# Fitting a nanobody to a Salmonella exoribonuclease

The site on this 3'-5' exoribonuclease from Salmonella enterica mixes oily side chains with charged ones. A binder has to cover the oily surface without burying a charge that lacks a partner.

Target sequence: MTDVFVYVFPLSKKTNAAPACFSAVFFDGLQGGFGNDFYIQVDVESSRQAGLDVSQELLRAAMKSGANGNSVFSGENRCSLRLALHALLGFLFVKPETAALKTSPDSLRIWTNSPSIMSAALQCFGLDEKWNVHPLDFQTIVTAGDLLGLKEPNFSSTEPVEIAREHATYLAELLHRLNQKKRLSVVK

Starting nanobody: QVQLQESGGGLVQAGGSLRLSCAASGRIFGIYVTGWFRQAPGKEREFVTAITPNGDFTNYADSVKGRFTISRDNAKNTAYLQMNSLKPEDTAVYYCAGVGSRGHGDSKPTLYWGQGTQVTVSS

Structure prediction before any mutation:
């Protein structure tokens, strides 16, 4: 699979918002199937120390939702921002069984709900230098989907991996429709 | 379950060197990152370094850049921390950490911690 959606849960409305978690799912843009997925919670204080922005209002709201068992702050698996970003890069590019690359970096398409938040986080530690593919903005795809007659997406999940799956599903539908239009563009 | 075991800590004079090891055992489906953290008495645990399995993404805390080197031996599921030019302020308990999958298709990688190894740097 050469497509992956990375969902970033923001803790502010700013472009340098601290991520509360990352989730990701590989998917097949033509067949619509899912591959491996990923989820990691980020320690908020490590993000503050790195200079990322945290809204106390959003943090309090996110912490209160944790009482329902679906919080991005629940559990014992919170990682420092540095460790979480390295784990994400390892998930995106490396087969953990062999340490080999999963695919050519040039062939991997990385989609996200927030390229600015991903870039700001990577730049805190100079990790953007290893970033071979610029993340593609999901909101741009929603605009293209509207032009192709797709319904505006209505995402319902509060689980970060399922949120990533919902976004990937929309992308797969868009890519499927684009492939159909390419076939119909043959001169008659 | 993955278990992480540190070794190689001890007492060393300032300017000396130590090499720490972090051996992973148990069922290991895949580790996305291995790292080292340290905690001095009365201080919070702090990041030291991290490495991905292929070595392409490494990072070091500013306080250890140029003195510490992380490496891996994937055949042994072991990470190493070479610590050179040690200073008294490097005195801490050093913890190995890993983020990895508990099994094929596991969507929630687990953060694993070792038990820690003491490093003491004397003046």
């Amino acid at each position: 699979m050469t497509d992956v959606f990375v969902y970033v849960f923001p803790l502010s409305k700013k472009t340098n918002a601290a991520p509360a978690c990352f989730s990701a799912v590989f998917f097949d843009g033509l067949q619509g199937g899912f591959g491996n997925d990923f989820y990691i919670q980020v320690d908020v204080e490590s993000s503050r120390q790195a200079g990322l922005d945290v809204s106390q209002e959003l943090l309090r709201a996110a912490m209160k939702s944790g009482a329902n068992g679906n919080s991005v702050f629940s559990g014992e698996n919170r990682c420092s921002l540095r460790l979480a970003l390295h784990a994400l890069l390892g998930f995106l590019f490396v087969k953990p069984e062999t340490a080999a690359l999963k695919t050519s970096p040039d062939s991997l398409r990385i989609w996200t709900n927030s390229p600015s938040i991903m870039s700001a986080a990577l730049q805190c530690f100079g990790l953007d230098e290893k970033w071979n593919v610029h993340p593609l903005d999901f909101q741009t795809i929603v605009t293209a989907g509207d032009l192709l007659g797709l319904k505006e997406p209505n995402f319902s999940s509060t689980e970060p991996v399922e949120i990533a799956r919902e976004h990937a599903t929309y992308l797969a539908e868009l890519l499927h429709r684009l492939n159909q239009k390419k076939r119909l563009s043959v001169v008659k | 379950q993955v278990q992480l075991q540190e070794s190689g800590g001890g007492l060393v004079q300032a300017g000396g060197s130590l090499r720490l090891s972090c051996a992973a055992s148990g069922r290991i489906f895949g580790i996305y990152v291995t790292g080292w953290f340290r905690q001095a008495p009365g201080k919070e645990r702090e990041f030291v370094t991290a490495i991905t399995p292929n070595g392409d993404f490494t990072n070091y805390a500013d306080s250890v850049k140029g003195r510490f080197t992380i490496s891996r031996d994937n055949a042994k599921n072991t990470a190493y921390l070479q610590m050179n030019s040690l200073k008294p302020e490097d005195t801490a308990v050093y913890y190995c950490a890993g983020v990895g999958s508990r099994g094929h298709g596991d969507s929630k990688p687990t953060l694993y911690w070792g038990q820690g190894t003491q490093v003491t740097v004397s003046s």

All structures and outcomes here come from a structure prediction model, and none has been tested experimentally. Numbering is sequential along each chain, with no antibody scheme applied. Each trial changes the binder and is compared with the current lead, the best design so far.

## 1. T52V and P109K

Q: The starting design has no reliable pose, so its contacts are unknown. What do T52V in CDR2 and P109K in CDR3 do?

A: The pair is predicted to bind far better and becomes the current lead. Val52 packs against target His86 and Trp131, while Lys109 only grazes target Glu76 and Asn77. Replacing a hydroxyl with a methyl plausibly suits those rings, though either change could be responsible.

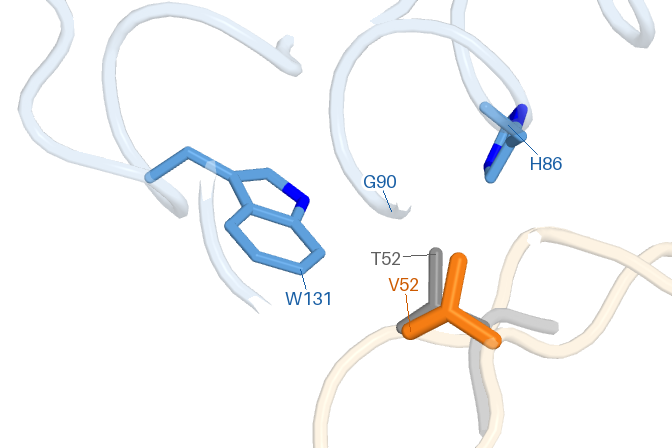
T52V beside target His86, Gly90 and Trp131, with the old side chain gray, the new one orange and the target's residues blue. Throughout, dashed lines are the polar contacts of just the one model drawn; some don't hold up in repeat predictions, and the text doesn't count them.

## 2. I31R

Q: Ile31 in CDR1 just brushes target Pro96. How does I31R fare?

A: The predicted effect is negative. Arg31 hardly reaches target Glu97, and binder Tyr32 leaves target Phe38, Ala87 and Gly90. The arginine may unsettle its neighbor while gaining little itself.

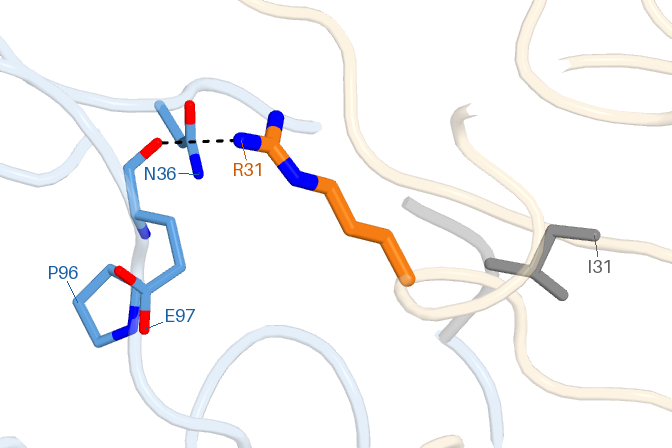
I31R with target Asn36, Pro96 and Glu97.

## 3. Y32V and N54V

Q: Tyr32 lies against target Phe38, Ala87, Gly90, Phe91 and Pro96, and Asn54 against target Val94 and Ala99. What follows from Y32V with N54V?

A: Predicted binding is far worse, and no reliable pose remains. Valine is probably too small to cover the ring's patch, but N54V may contribute.

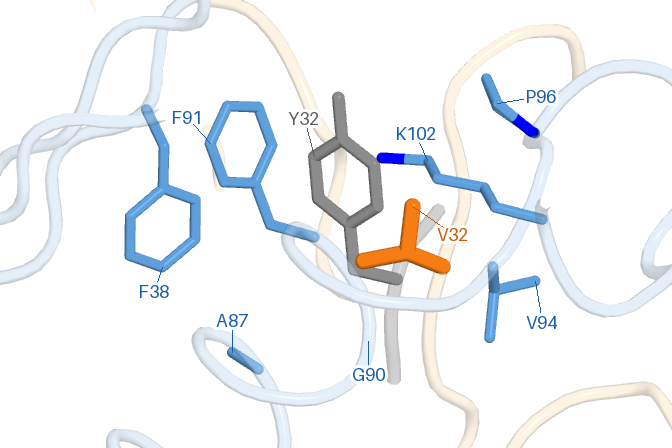
Y32V with target Phe38, Ala87, Gly90 and Phe91.

## 4. F57R and N59D

Q: In CDR2, Phe57 rests on target Lys130 and Trp131. Asn59 touches target His86 and hydrogen-bonds to target Arg82 and the Phe125 backbone. What about F57R with N59D?

A: The predicted effect is strongly positive, and both changes enter the current lead. Arg57 keeps Trp131 and hydrogen-bonds to the Lys130 backbone. Asp59 forms a salt bridge with Arg82 and a hydrogen bond to His86. Together these polar pairings appear to outweigh the hydrogen bonds that CDR3 loses to target Asn77.

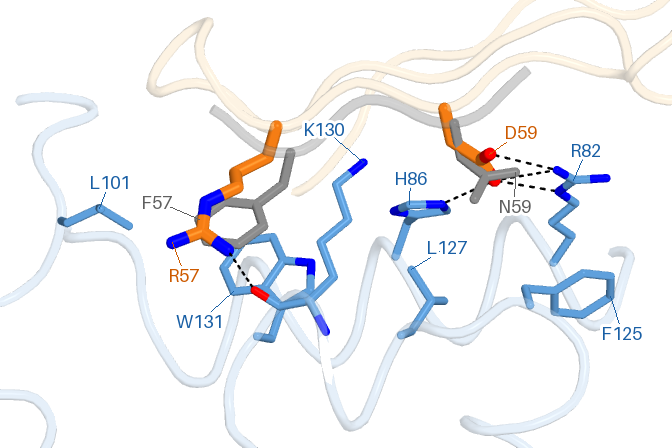
F57R and N59D with target Arg82, His86, Lys130 and Trp131.

## 5. V52M and R102H

Q: Val52 contacts target His86, Val94 and Trp131. Arg102 in CDR3 makes a salt bridge with target Asp37 and touches target Val161. How do V52M and R102H compare?

A: They are predicted to bind worse. The pose shifts, Met52 trades Val94 for target Leu89, and His102 rests on target Pro96. The lost salt bridge is one likely cost, and binder Tyr32 also sheds contacts.

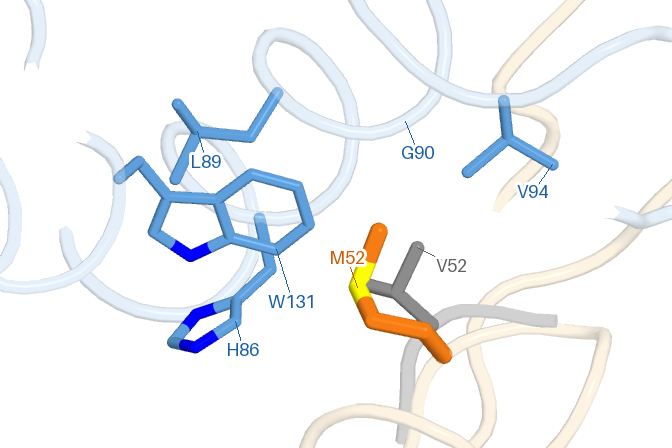
V52M with target His86, Leu89, Val94 and Trp131.

## 6. G35A and L111G

Q: Gly35 skims target Leu83, while Leu111 in CDR3 packs against target Asn77 and Cys79. What comes of G35A with L111G?

A: The pair is predicted to be very damaging. Ala35 adds little, Gly111 only grazes Asn77, and the pose moves. Removing the leucine side chain may leave CDR3 unsupported.

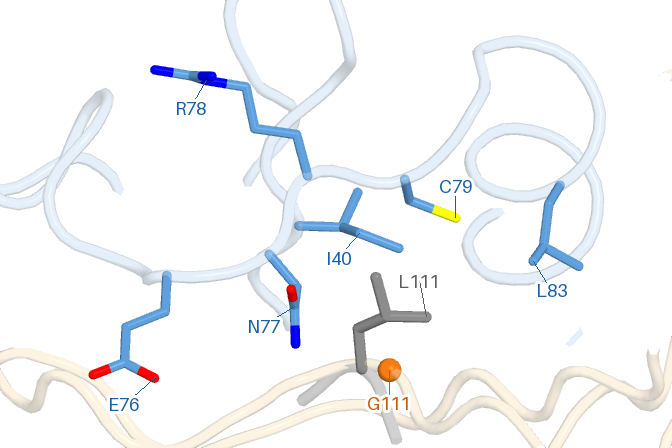
L111G with target Ile40, Asn77, Cys79 and Leu83.

## 7. N54S

Q: In the current lead, Asn54 makes only glancing contact with target Ala99 and Leu101. What does N54S do?

A: It is predicted to be advantageous and is carried forward. Ser54 forms a backbone-to-backbone hydrogen bond with Ala99 and packs against Leu101, which binder Arg57 now also reaches, although binder Val52 leaves target His86. The smaller side chain probably lets the two backbones approach.

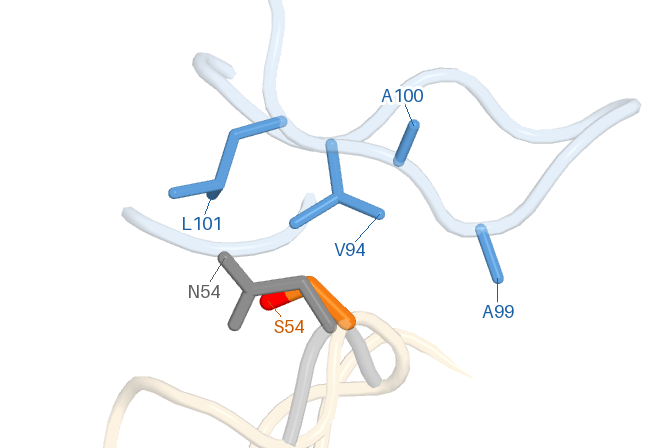
N54S with target Val94, Ala99 and Leu101.

## 8. D59N and K109Q

Q: Asp59 bonds with target Arg82 and His86, and Lys109 brushes target Asn77. What happens with D59N and K109Q?

A: The design is predicted to bind much worse, although Gln109 gains target Phe38, Tyr39 and Ile40. Asn59 still hydrogen-bonds to Arg82 but loses the salt bridge and the hydrogen bond to His86, and binder Ser54 loses its contacts. Charge at 59 likely matters, though this trial does not isolate it.

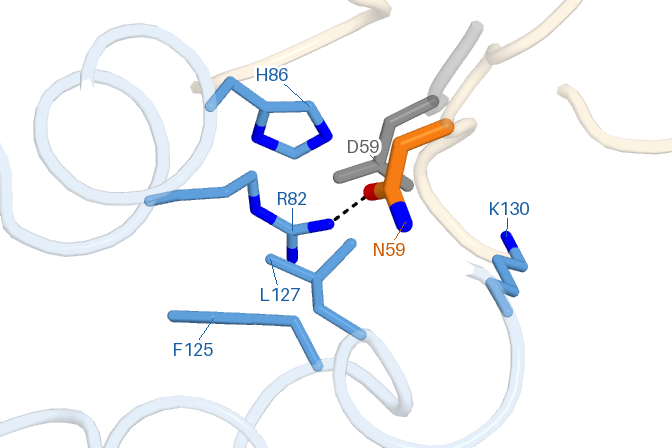
D59N with target Arg82, His86 and Lys130.

## 9. Y32D and S54Y

Q: Tyr32 covers target Phe38, Ala87, Gly90 and Phe91, while Ser54 meets target Ala99 and Leu101. How do Y32D and S54Y fare?

A: The predicted effect is strongly negative. Asp32 keeps only Ala87, and Tyr54 merely grazes target Val94. A carboxylate probably suits the oily patch poorly, and a ring at 54 may block the close backbone approach.

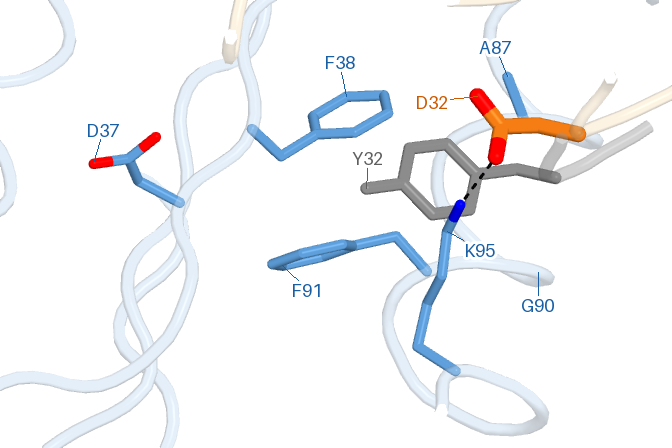
Y32D with target Phe38, Ala87, Gly90 and Phe91.

## 10. P53Y and D56E

Q: Pro53 sits against target Val94 and Ala99, and Asp56 skims target Leu101. What do P53Y and D56E bring?

A: Predicted binding is far worse. Tyr53 finds no lasting contact, Glu56 brushes target Thr103, and binder Ser54 loses its backbone bond. Proline's rigid ring may hold this turn in shape.

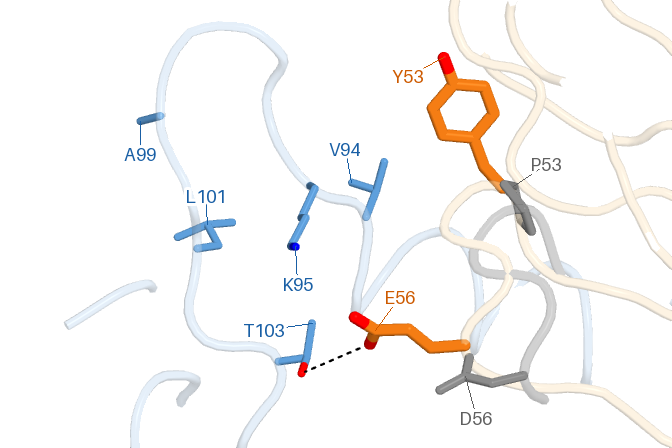
P53Y and D56E with target Val94, Ala99, Leu101 and Thr103.

## 11. V99L and L111S

Q: Binder Val99 packs against target Ile40, Leu83 and Ala87, and Leu111 against target Asn77 and Cys79. What about V99L with L111S?

A: Together they are predicted to be highly damaging. Leu99 trades Ile40 for Cys79, Ser111 barely reaches the leucine's partners, and binder Tyr32 loses packing. Extra bulk at 99 apparently cannot make up for less at 111.

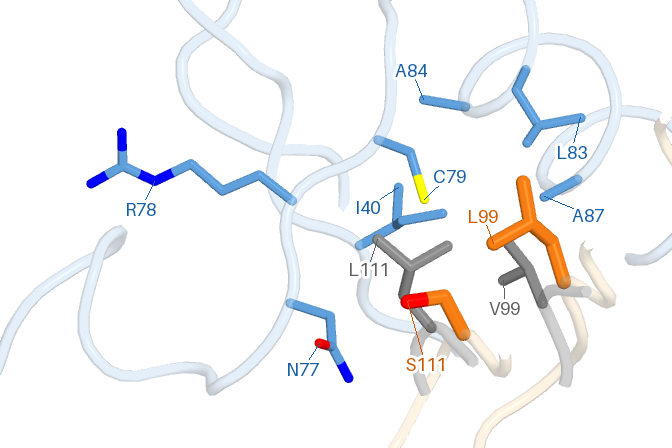
V99L and L111S with target Ile40, Cys79, Leu83 and Ala87.

## 12. R57L and K109L

Q: Arg57 lies on target Leu101 and Trp131 and bonds to the target's Lys130 backbone, while Lys109 grazes target Asn77. How do R57L and K109L compare?

A: The predicted effect is large and negative. Leu57 touches target Leu89 and Trp131, and Leu109 gains target Phe38 and a backbone bond to Tyr39. These gains seem not to repay the lost Lys130 bond and reduced packing by binder Tyr32 and Val52.

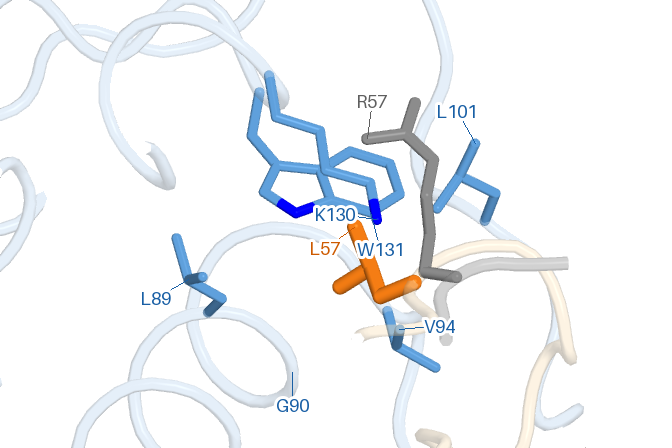
R57L with target Leu89, Leu101, Lys130 and Trp131.

## 13. Y32R and L111D

Q: Tyr32 spans target Phe38, Ala87, Gly90 and Phe91, and Leu111 meets target Asn77 and Cys79. What results from Y32R with L111D?

A: This design is predicted to bind far worse. Arg32 keeps much of the patch but trades Phe38 for target Pro96, and Asp111 makes only faint contacts. Neither new charge finds a salt bridge, which may make shedding water costly.

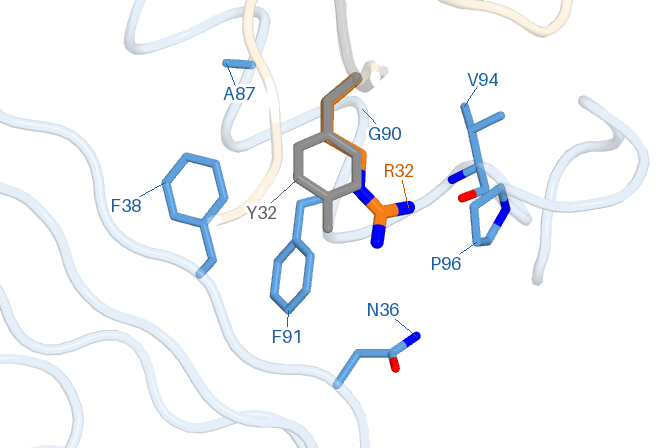
Y32R with target Phe38, Ala87, Phe91 and Pro96.

## 14. P53L and R57Y

Q: Pro53 touches target Val94 and Ala99, while Arg57 engages target Leu101, Lys130 and Trp131. What do P53L and R57Y do?

A: They are predicted to be very damaging. Both new residues keep those neighbors, but the hydrogen bond from 57 to Lys130 disappears and binder Tyr32 and Val33 lose contacts. Greater bulk may unseat the surrounding loops.

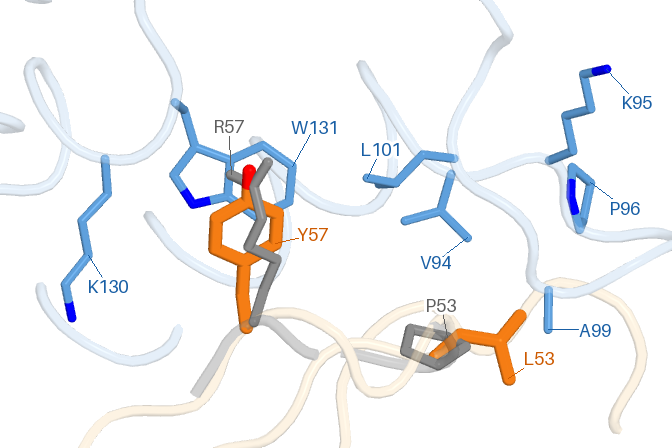
P53L and R57Y with target Val94, Ala99, Lys130 and Trp131.

## 15. D56A and R57K

Q: Asp56 brushes target Leu101, and Arg57 contacts target Leu101, Trp131 and the Lys130 backbone. How do D56A and R57K fare?

A: Predicted binding is much worse. Ala56 and Lys57 keep the same contacts, including the hydrogen bond. A few are lost elsewhere, but the contacts do not explain so large a drop.

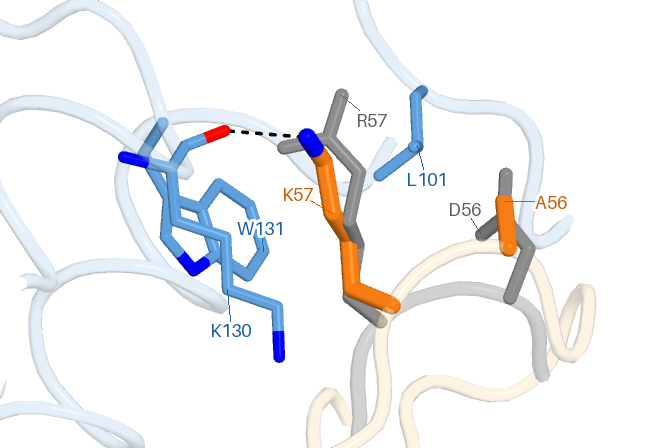
D56A and R57K with target Leu101, Lys130 and Trp131.

## 16. G35D and D59E

Q: Gly35 skims target Leu83, and Asp59 pairs with target Arg82 and His86. What happens with G35D and D59E?

A: The predicted effect is sharply negative. The pose shifts, and neither new residue holds a contact. Glutamate may be too long for the pairing, or Asp35 may be unwelcome beside the oily Leu83.

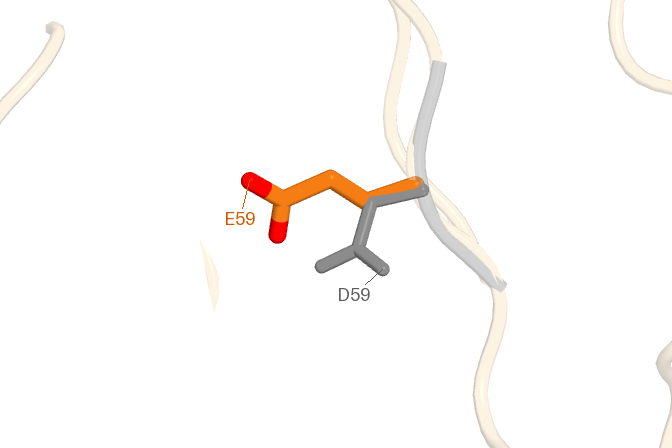
D59E, with the old binder laid onto the new pose and no target residue close enough to draw.

## 17. R57F and D59W

Q: Arg57 hydrogen-bonds to the target's Lys130 backbone, while Asp59 bonds with target Arg82 and His86. What about R57F with D59W?

A: The pair is predicted to bind far worse. In a shifted pose, Phe57 touches target His86, Leu127, Lys130 and Trp131, and Trp59 touches target Arg82, Leu83 and His86. Broader packing seems a poor substitute for the lost polar bonds.

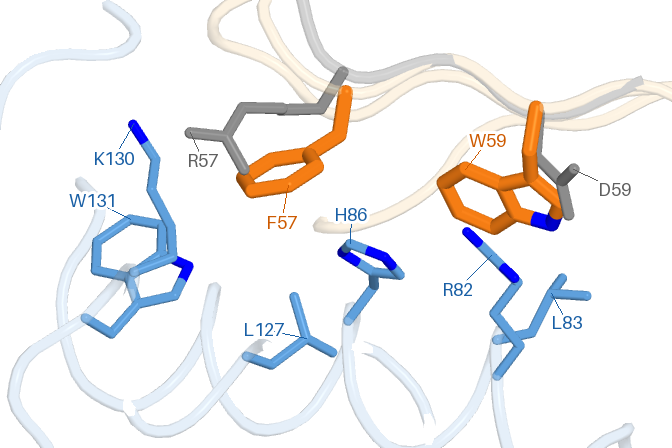
R57F and D59W with target Arg82, His86, Lys130 and Trp131, the old binder laid onto the new pose.

## 18. V52T and L111V

Q: Val52 packs against target Val94 and Trp131, and Leu111 against target Asn77 and Cys79. What comes of V52T with L111V?

A: The changes are predicted to be severely damaging. The pose moves, Thr52 keeps only Trp131, and Val111 meets target Ile40 instead. Added polarity at 52 and shorter reach at 111 could each contribute.

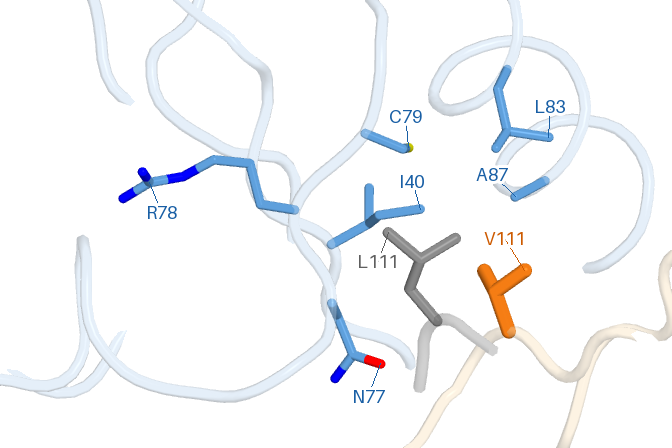
L111V with target Ile40, Asn77, Cys79 and Leu83.

## What this target wants

The best design comes from trial 7 and carries T52V, N54S, F57R, N59D and P109K. It has a confidently modelled interface and is predicted to bind far better than the start.

Final nanobody: QVQLQESGGGLVQAGGSLRLSCAASGRIFGIYVTGWFRQAPGKEREFVTAIVPSGDRTDYADSVKGRFTISRDNAKNTAYLQMNSLKPEDTAVYYCAGVGSRGHGDSKKTLYWGQGTQVTVSS

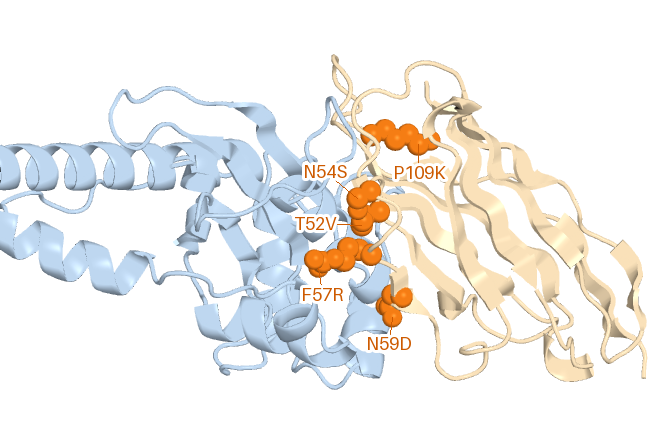
The final complex, with the target pale blue, the binder pale orange and side chains that differ from the start as orange spheres.

The predictions favor an aromatic ring at binder position 32, over target Phe38, Ala87, Gly90 and Phe91. Nonpolar residues carry much of the remaining packing: binder Val52 by target Trp131, binder Pro53 by target Val94, binder Val99 by target Leu83, and binder Leu111 by target Cys79.

For polar contacts, they favor a small serine at 54 against the target's Ala99 loop, arginine at 57 by the target's Lys130 backbone, and aspartate at 59 facing target Arg82 and His86. Binder Arg102 adds a salt bridge to target Asp37.

The predictions argue against unpaired charges on the oily patches, bulk at 53 and 54, shorter side chains at 111, and trading polar bonds for extra packing. Most of these preferences rest on paired changes, and only the effects of I31R and N54S are isolated.